# A Helical Minibinder on a Strand-Rich Face of CheW

## The surface the binder covers

The binder covers a patch of the target built mostly from strands, edged by loops and a short stretch of helix. It is greasy in the middle and charged around the rim, with several lysines on one side and a pair of glutamates on another. The target is CheW from Bacillales, an adaptor protein that links chemoreceptors to the kinase CheA in bacterial chemotaxis. The binder is a helical minibinder of 86 residues.

Target sequence: MSEKAVVFKINEEDYGIPISFVISIEKIPETNPIPQLPSFVKGIVKVRDELLPAIDLEELLYGSQLNLNEISRMIVLKTDKLSIGLFVREAKEIIDIPAELLKKVALMGYKKTKFFSGVANLEKGLITMIDPDLLVESLENIDAIQEYVENYEMA

Starting binder sequence: NSEIEKFLVDIVIFVLPILMIYSKDGEKEAIKEGLIDLVRENADKLKRYRKISDDGDVDMVINFLLDRVKRYADDEEYEKIKKLLQ

Predicted structure:
Amino acid sequence: MSEKAVVFKINEEDYGIPISFVISIEKIPETNPIPQLPSFVKGIVKVRDELLPAIDLEELLYGSQLNLNEISRMIVLKTDKLSIGLFVREAKEIIDIPAELLKKVALMGYKKTKFFSGVANLEKGLITMIDPDLLVESLENIDAIQEYVENYEMA
Amino acid sequence: NSEIEKFLVDIVIFVLPILMIYSKDGEKEAIKEGLIDLVRENADKLKRYRKISDDGDVDMVINFLLDRVKRYADDEEYEKIKKLLQ
Repeated sequence: MSEKAVVFKINEEDYGIPISFVISIEKIPETNPIPQLPSFVKGIVKVRDELLPAIDLEELLYGSQLNLNEISRMIVLKTDKLSIGLFVREAKEIIDIPAELLKKVALMGYKKTKFFSGVANLEKGLITMIDPDLLVESLENIDAIQEYVENYEMA
Repeated sequence: NSEIEKFLVDIVIFVLPILMIYSKDGEKEAIKEGLIDLVRENADKLKRYRKISDDGDVDMVINFLLDRVKRYADDEEYEKIKKLLQ
């Protein structure tokens, strides 16, 4: 029994997102800053006729803008509250995570890591799993981001 | 087994805030001290669990910790911490 996950790197740490949330993995698009939103929101992008915010995950987690290069990717995620594009340094691979190797996080976590859902212990190393629904719900100013996106074409 | 698994997950989860907050502030010395403190506080428990668990999960987490300490500590500090976990 296993779950497929996209594995990616942020600040030299490996993270995973269940593929059930993943719409696509794309090259980083050109974006325009939005002064009224937090700086980790790099712009609004269009993916498959849907508008969504592009989020710099390295900036969100570590406070430094991602240095984009040719291996950097945008992982497009469908979540309950708001679909988003996540900028990551490298989308390494899609892997199967056997259920016996995935250890769930207990209910208690730190405020900035409440969206970590588990740790997978693979021979290649440890992968910290992220729950995209919890990540999006935890974003600073998420209601303002959502409203901006919803009104984007009409403004 | 469940107790060991929860402890190992907690160790990994405790490392990430140390790296996230302090990296954002550019305080490499504070990151080093936070990691070293985490190891010192948990060394005896890690070594005990390694003896009673044969699945290699404890070794993987020890290596995870040591790799992060090595990024921030000098060689002498790293070797002291590595010895503490032996």

In the starting model, two binder helices do the work. Helix 1 runs from the target's Lys103 and Val105, past Val119 and Phe116, to Leu61 and Tyr62. Its Glu5 forms a salt bridge with Lys103, while Val9, Val12, Ile13, Leu16 and Met20 supply the greasy contacts. Helix 3 lies over Asn121 and Leu126, which it meets through Asp57, Met60 and Phe64, and its Arg68 and Arg71 both pair with the target's Glu13.

Every structure and every binding outcome described here is computed; none has been measured in a laboratory. Each step below changes one or two binder residues and is compared with the template, meaning the best-ranked design up to that point.

## Helix 1 near Glu13, helix 3 near Leu126

The first step makes two swaps in helix 1, L16I/L19F. The pair ranks lower than the template, which stays as it is. In the template, the binder's Leu16 sits against Glu13, Phe116 and Thr128 of the target, and Leu19 lies beside Glu13. The model of the variant does not settle on a trustworthy placement, so its new contacts cannot be read. A change of side-chain shape in a close-fitting spot may be to blame, but the two swaps cannot be told apart.

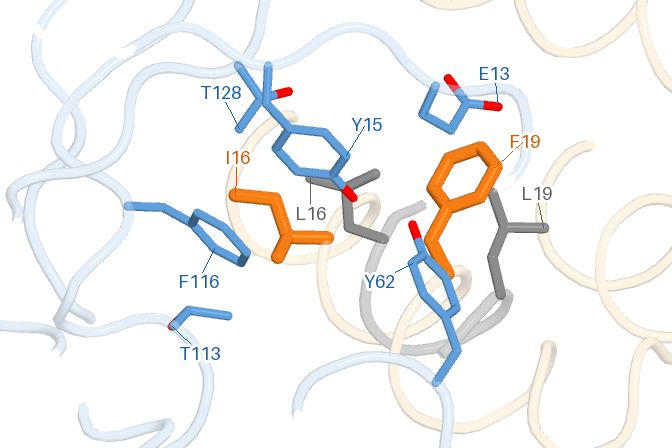
Close-up of L16I/L19F, with the old side chains in gray, the new ones in orange and target residues Glu13, Tyr15, Tyr62, Thr113, Phe116 and Thr128 in blue. Throughout, dashed lines are the polar contacts of just the one model drawn; the description keeps to bonds found in a majority of the models.

The next step moves to helix 3 with M60F/F64L. Predicted affinity falls, and neither swap is kept. Met60 rests on the target's Asn121 and Leu126 in the template, and Phe64 on Leu126. Here too the variant has no dependable modelled placement, so the contacts offer no explanation, and the drop belongs to the pair.

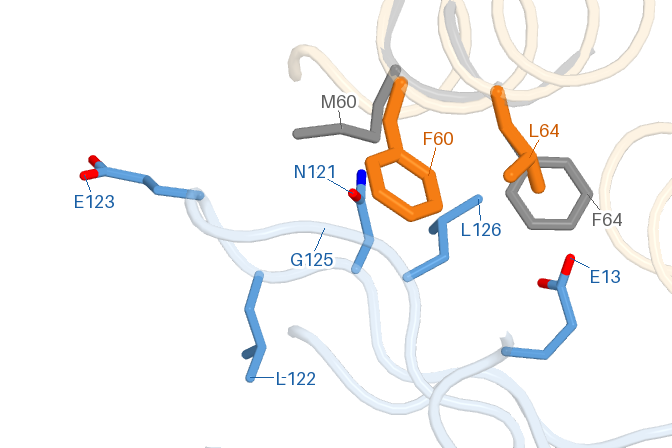
Close-up of M60F/F64L, with the variant laid onto the earlier design's pose, near target residues Glu13, Asn121, Leu122, Glu123, Gly125 and Leu126.

Position 60 changes again in I21E/M60N, this time together with a helix 1 residue. The double variant ranks far higher in silico and becomes the new template. Neither Ile21 nor its replacement Glu21 shows a steady contact in this comparison. Met60 gives up its packing on Asn121 and Leu126, and Asn60 instead hydrogen-bonds to Asn121 and, through its side chain, to the backbone of Leu122. Asp57 now reaches Asn121 through its own backbone rather than its side chain, and Pro17 loses its contact with Tyr110. A polar side chain plausibly suits the polar Asn121, but the gain cannot be assigned to either swap.

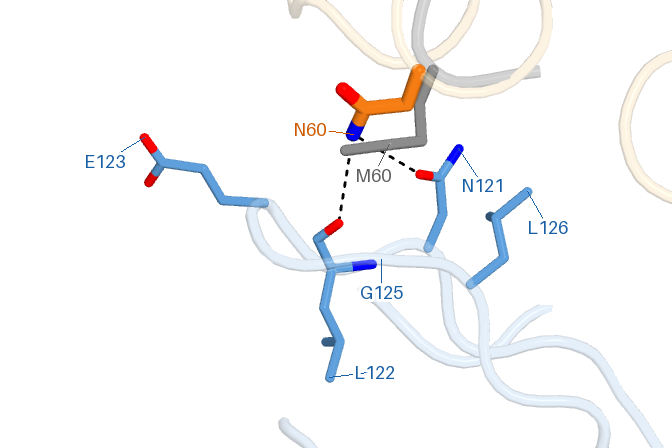
Close-up of M60N, near target residues Asn121, Leu122, Glu123, Gly125 and Leu126.

## Lys103, Leu126 and the charged rim

At the start of helix 1, the next step is E5D, which shortens an acidic side chain facing the target's Lys103. This single swap outperforms the template in silico and is carried forward. Yet the contacts hardly change: Asp5 touches Lys103 and keeps the salt bridge, just as Glu5 did, while Ser23 loses its contact with Tyr62. Keeping the negative charge is compatible with the result, but nothing in the contacts accounts for the improvement.

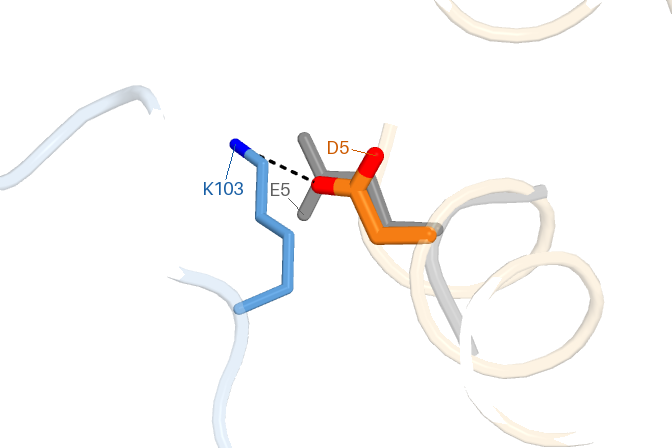
Close-up of E5D, near target residue Lys103.

F64L now comes alone, on helix 3. It is computed to be strongly unfavorable, ranking far below the template, and is dropped. Leu64 still rests on the target's Leu126, as Phe64 did, so the contact survives in name. Around it, Asn60 loses its hydrogen bond to the Leu122 backbone, and Asp57 returns to bonding Asn121 through its side chain. The likeliest reason is size: leucine offers less greasy surface than phenylalanine to cover Leu126.

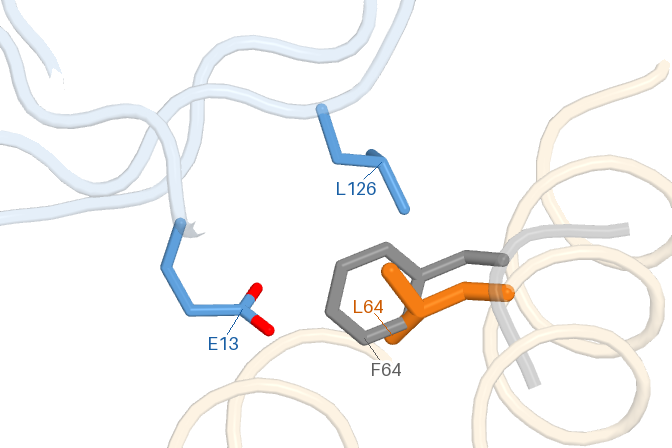
Close-up of F64L, near target residues Glu13 and Leu126.

The following step, E21N/R71M, removes a charge from each of the two helices. It underperforms in silico, and the template is unchanged. In the template Glu21 forms a salt bridge with the target's Lys112; Asn21 only grazes Tyr110. Arg71 pairs with Glu13 and its side chain hydrogen-bonds to the backbone of Glu12, whereas Met71 makes only a slight contact with Glu12. The loss of two opposite-charge pairings fits the lower rank, though how much each contributes is unknown.

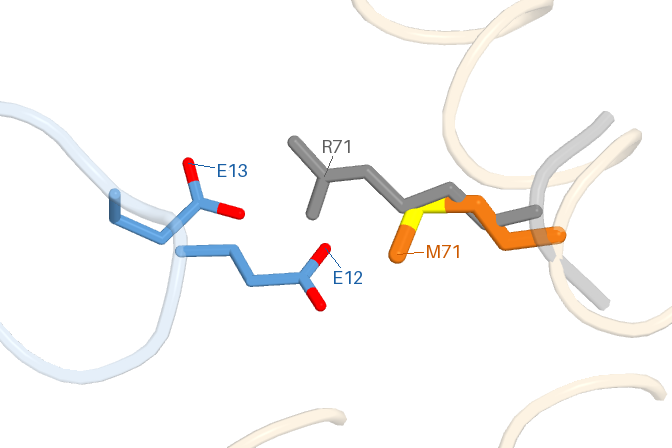
Close-up of R71M, near target residues Glu12 and Glu13.

## The strands around Asn121, Lys103 and Glu13

K6D/D57F exchanges a basic residue for an acidic one in helix 1 and an acidic one for an aromatic in helix 3. The variant ranks higher than the template and replaces it. Lys6 had no steady contact, and Asp6 comes only lightly near Lys104 and Ala106. Asp57 had held Asn121; Phe57 spreads over Lys103, Val119, Asn121 and Leu126. Elsewhere, Asn1 gains contact with Lys103 and a side-chain hydrogen bond to the Lys104 backbone, and the side chain of Lys24 bonds to the backbone of Leu60. The broad greasy contact of Phe57 is a plausible source of the gain, but K6D came with it.

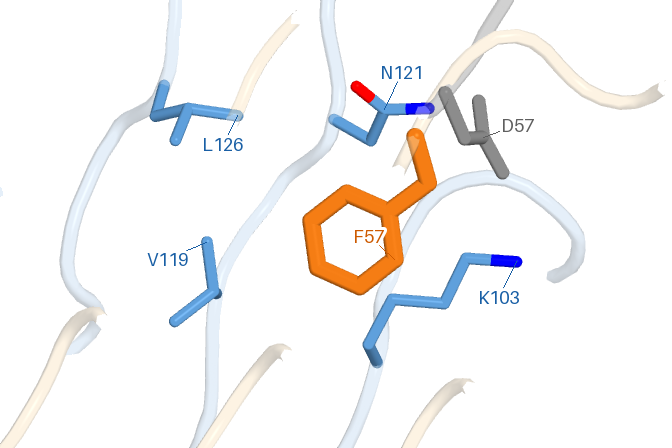
Close-up of D57F, near target residues Lys103, Val119, Asn121 and Leu126.

Next comes D5Y/R68M, again one swap in each helix. Predicted affinity falls sharply, and both swaps are discarded. Tyr5 still lies against the target's Lys103 but has no charge to pair with it. Met68 likewise stays beside Glu13 without the salt bridge that Arg68 made. Asn1 also loses its contacts with Lys103 and Lys104, and Leu16 its contact with Glu13. Losing charge at both positions probably hurts, although the step does not separate them.

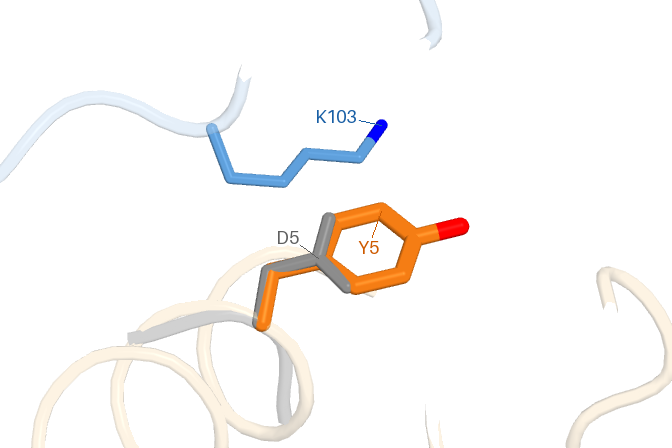
Close-up of D5Y, near target residue Lys103.

N1D/L19Y alters the first residue of the binder and a helix 1 leucine. The result is a lower rank, so the template stands. Asp1 loses the contacts Asn1 had with Lys103 and the Lys104 backbone. Tyr19, by contrast, gains some: it hydrogen-bonds to Glu13 and also reaches Tyr62. Around it, Leu16 leaves Glu13 and Thr128 for Tyr62, and Ile13 lets go of Val105. The bulkier tyrosine may disturb its neighbors, but the blame cannot be divided between the swaps.

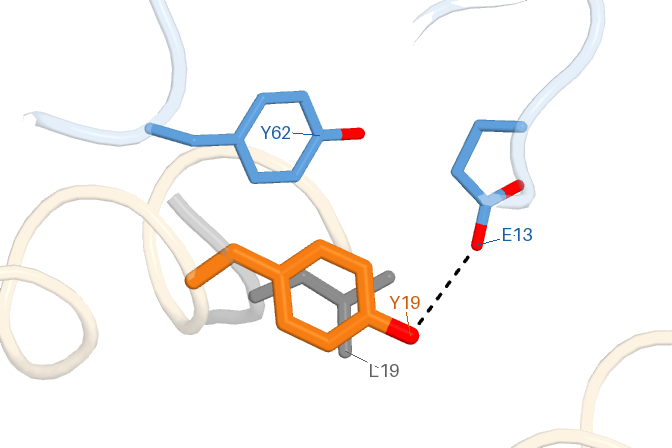
Close-up of L19Y, near target residues Glu13 and Tyr62.

The first residue changes once more in N1D/R71F, now alongside a helix 3 arginine. This pair is also computed to be unfavorable and is not kept. Asp1 again has no steady contact. Phe71 has none either, where Arg71 had paired with Glu13 and bonded to the Glu12 backbone. An uncharged aromatic cannot replace a positive charge facing Glu13, which is a reasonable partial explanation; the share due to N1D stays open.

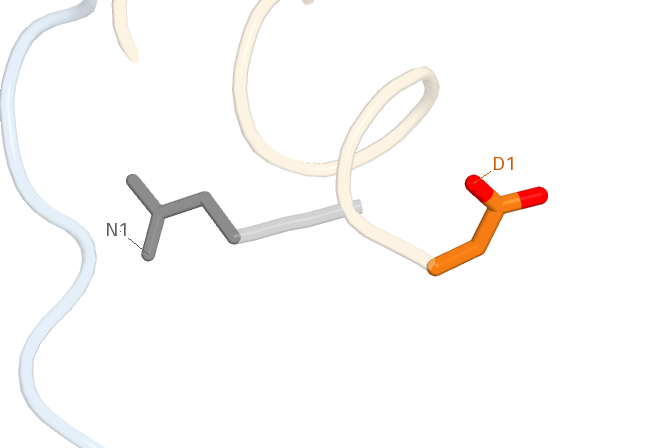
Close-up of N1D, with the old binder laid onto the new pose and no target residue close enough to be drawn.

## Helix 1 beside Tyr110 and Thr113

In the middle of helix 1, P17L replaces a proline with a leucine. Predicted affinity rises, and the swap enters the template. Pro17 had only a glancing contact with the target's Thr113, while Leu17 rests on both Tyr110 and Thr113. The side chain of Lys24 loses its bond to the Leu60 backbone, evidently without canceling the gain. Leucine's larger greasy side chain, set against an aromatic ring, is the probable reason.

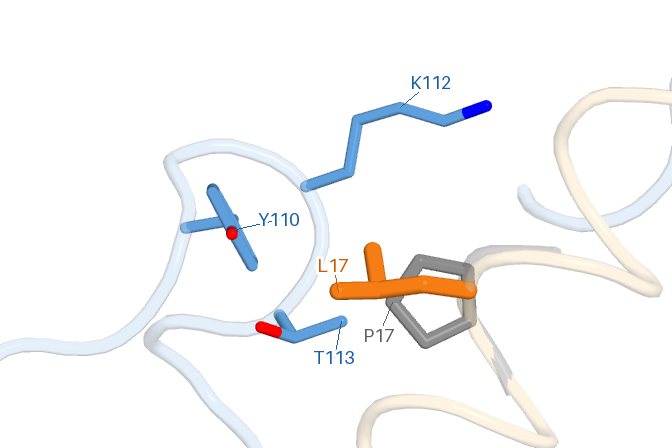
Close-up of P17L, near target residues Tyr110, Lys112 and Thr113.

L19I/K80E pairs a helix 1 swap with one in helix 4. The variant ranks level with the template, which is retained. Ile19 trades Leu19's contact with Glu13 for one with Tyr62, and position 80 has no steady contact either way. One greasy contact in place of another would fit the flat result, as long as the two swaps are not hiding opposite effects.

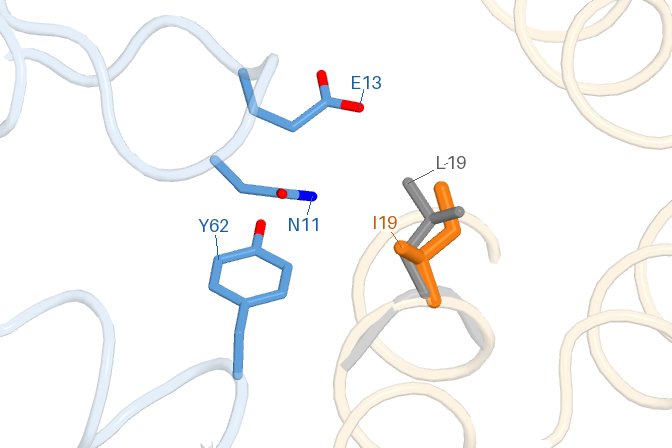
Close-up of L19I, near target residues Asn11, Glu13 and Tyr62.

F14V/N60A trims one side chain in each main helix. It makes no clear difference to predicted affinity, and the template stays. Phe14 rests on Tyr110, which Val14 only brushes, while Ile13 picks up a contact there. Asn60 hydrogen-bonds to Asn121 and rests on Leu126; Ala60 barely reaches either. The contacts suggest a loss that the ranking does not show, so neither side chain appears indispensable in this setting.

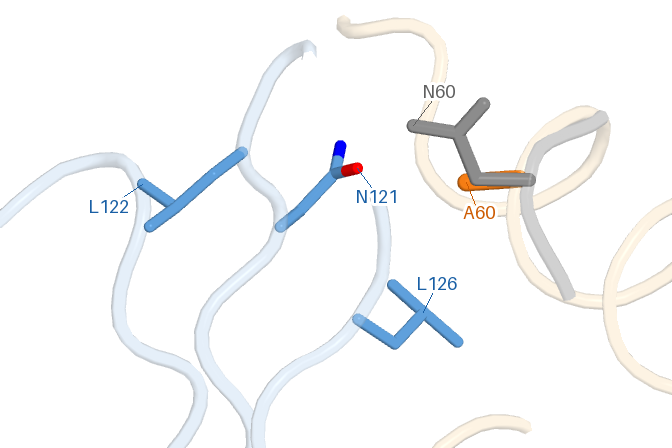
Close-up of N60A, near target residues Asn121, Leu122 and Leu126.

## Back to Lys103

D5E restores the longer acid at position 5 in the current template. The two rank about equally, and Asp5 is retained. Glu5 keeps both the contact and the salt bridge with Lys103, and Arg71 gains a side-chain bond to the Glu12 backbone. With the same charge in place, a level result is unsurprising, but it also means that the earlier advantage of aspartate does not reappear here.

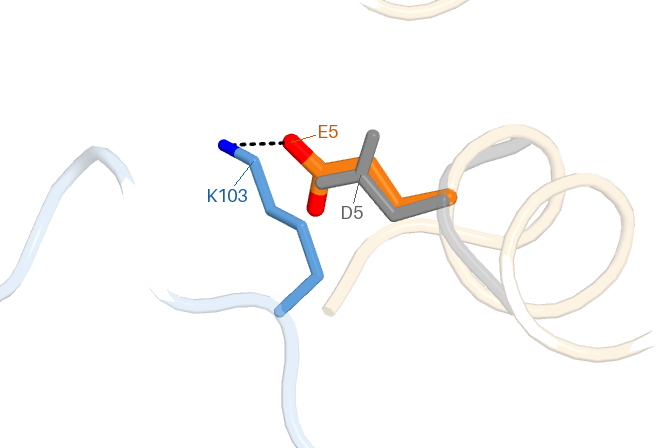
Close-up of D5E, near target residue Lys103.

D5N keeps aspartate's approximate size but removes its charge. Again the outcome is a near tie, and the template does not change. Asn5 still touches Lys103 without a salt bridge, and Asn1 loses its contacts with Lys103 and Lys104. On charge alone a drop would be expected, and the contacts do not explain why none appears.

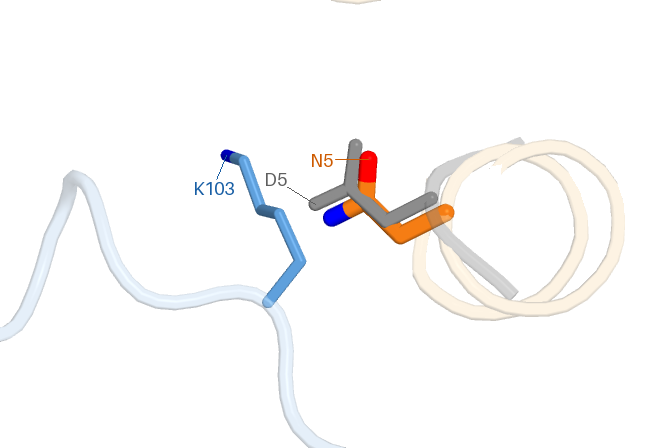
Close-up of D5N, near target residue Lys103.

The template left standing is the best design overall. It carries E5D, K6D, P17L, I21E, D57F and M60N, and it ranks far higher than the starting design in silico.

Final binder sequence: NSEIDDFLVDIVIFVLLILMEYSKDGEKEAIKEGLIDLVRENADKLKRYRKISDDGFVDNVINFLLDRVKRYADDEEYEKIKKLLQ

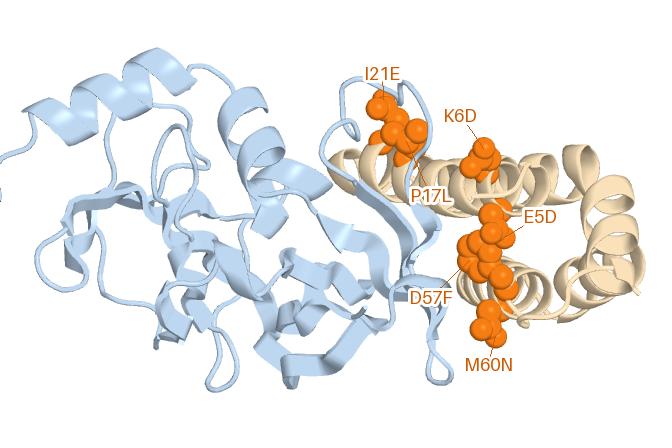
The whole final complex, with the target in pale blue, the binder in pale orange and the side chains that differ from the start as orange spheres.

## What this target wants from a binder

The predictions favor a greasy core framed by matched charges. The clearest lessons come from swaps made alone. Over the target's Leu126, position 64 wants phenylalanine; leucine is too little. Beside Tyr110 and Thr113, position 17 favors leucine over proline. Phenylalanine at position 57, spanning Val119 and Leu126, also looks valuable, though it arrived together with K6D.

Around the rim, the predictions favor arginine at positions 68 and 71, facing Glu13, and glutamate at 21, facing Lys112. Uncharged replacements there are best avoided, but each was tried only alongside another swap. Near Lys103, position 5 accepts aspartate or glutamate, and asparagine does about as well, so the salt bridge is not shown to be essential. Tyrosine there belonged to a much worse pair.

Other positions call for caution. Leucine is the safe choice at 16 and 19: isoleucine at 19 was neutral in company, while the pairs that put an aromatic there ranked lower. Asparagine at 60 came in with a large gain, yet alanine later cost nothing visible, so its hydrogen bond should not be credited with that gain. Aspartate at position 1 appeared only in losing pairs. Val9, Val12 and Met20 line the greasy center in the model but were never varied, so their importance is inferred from contacts alone.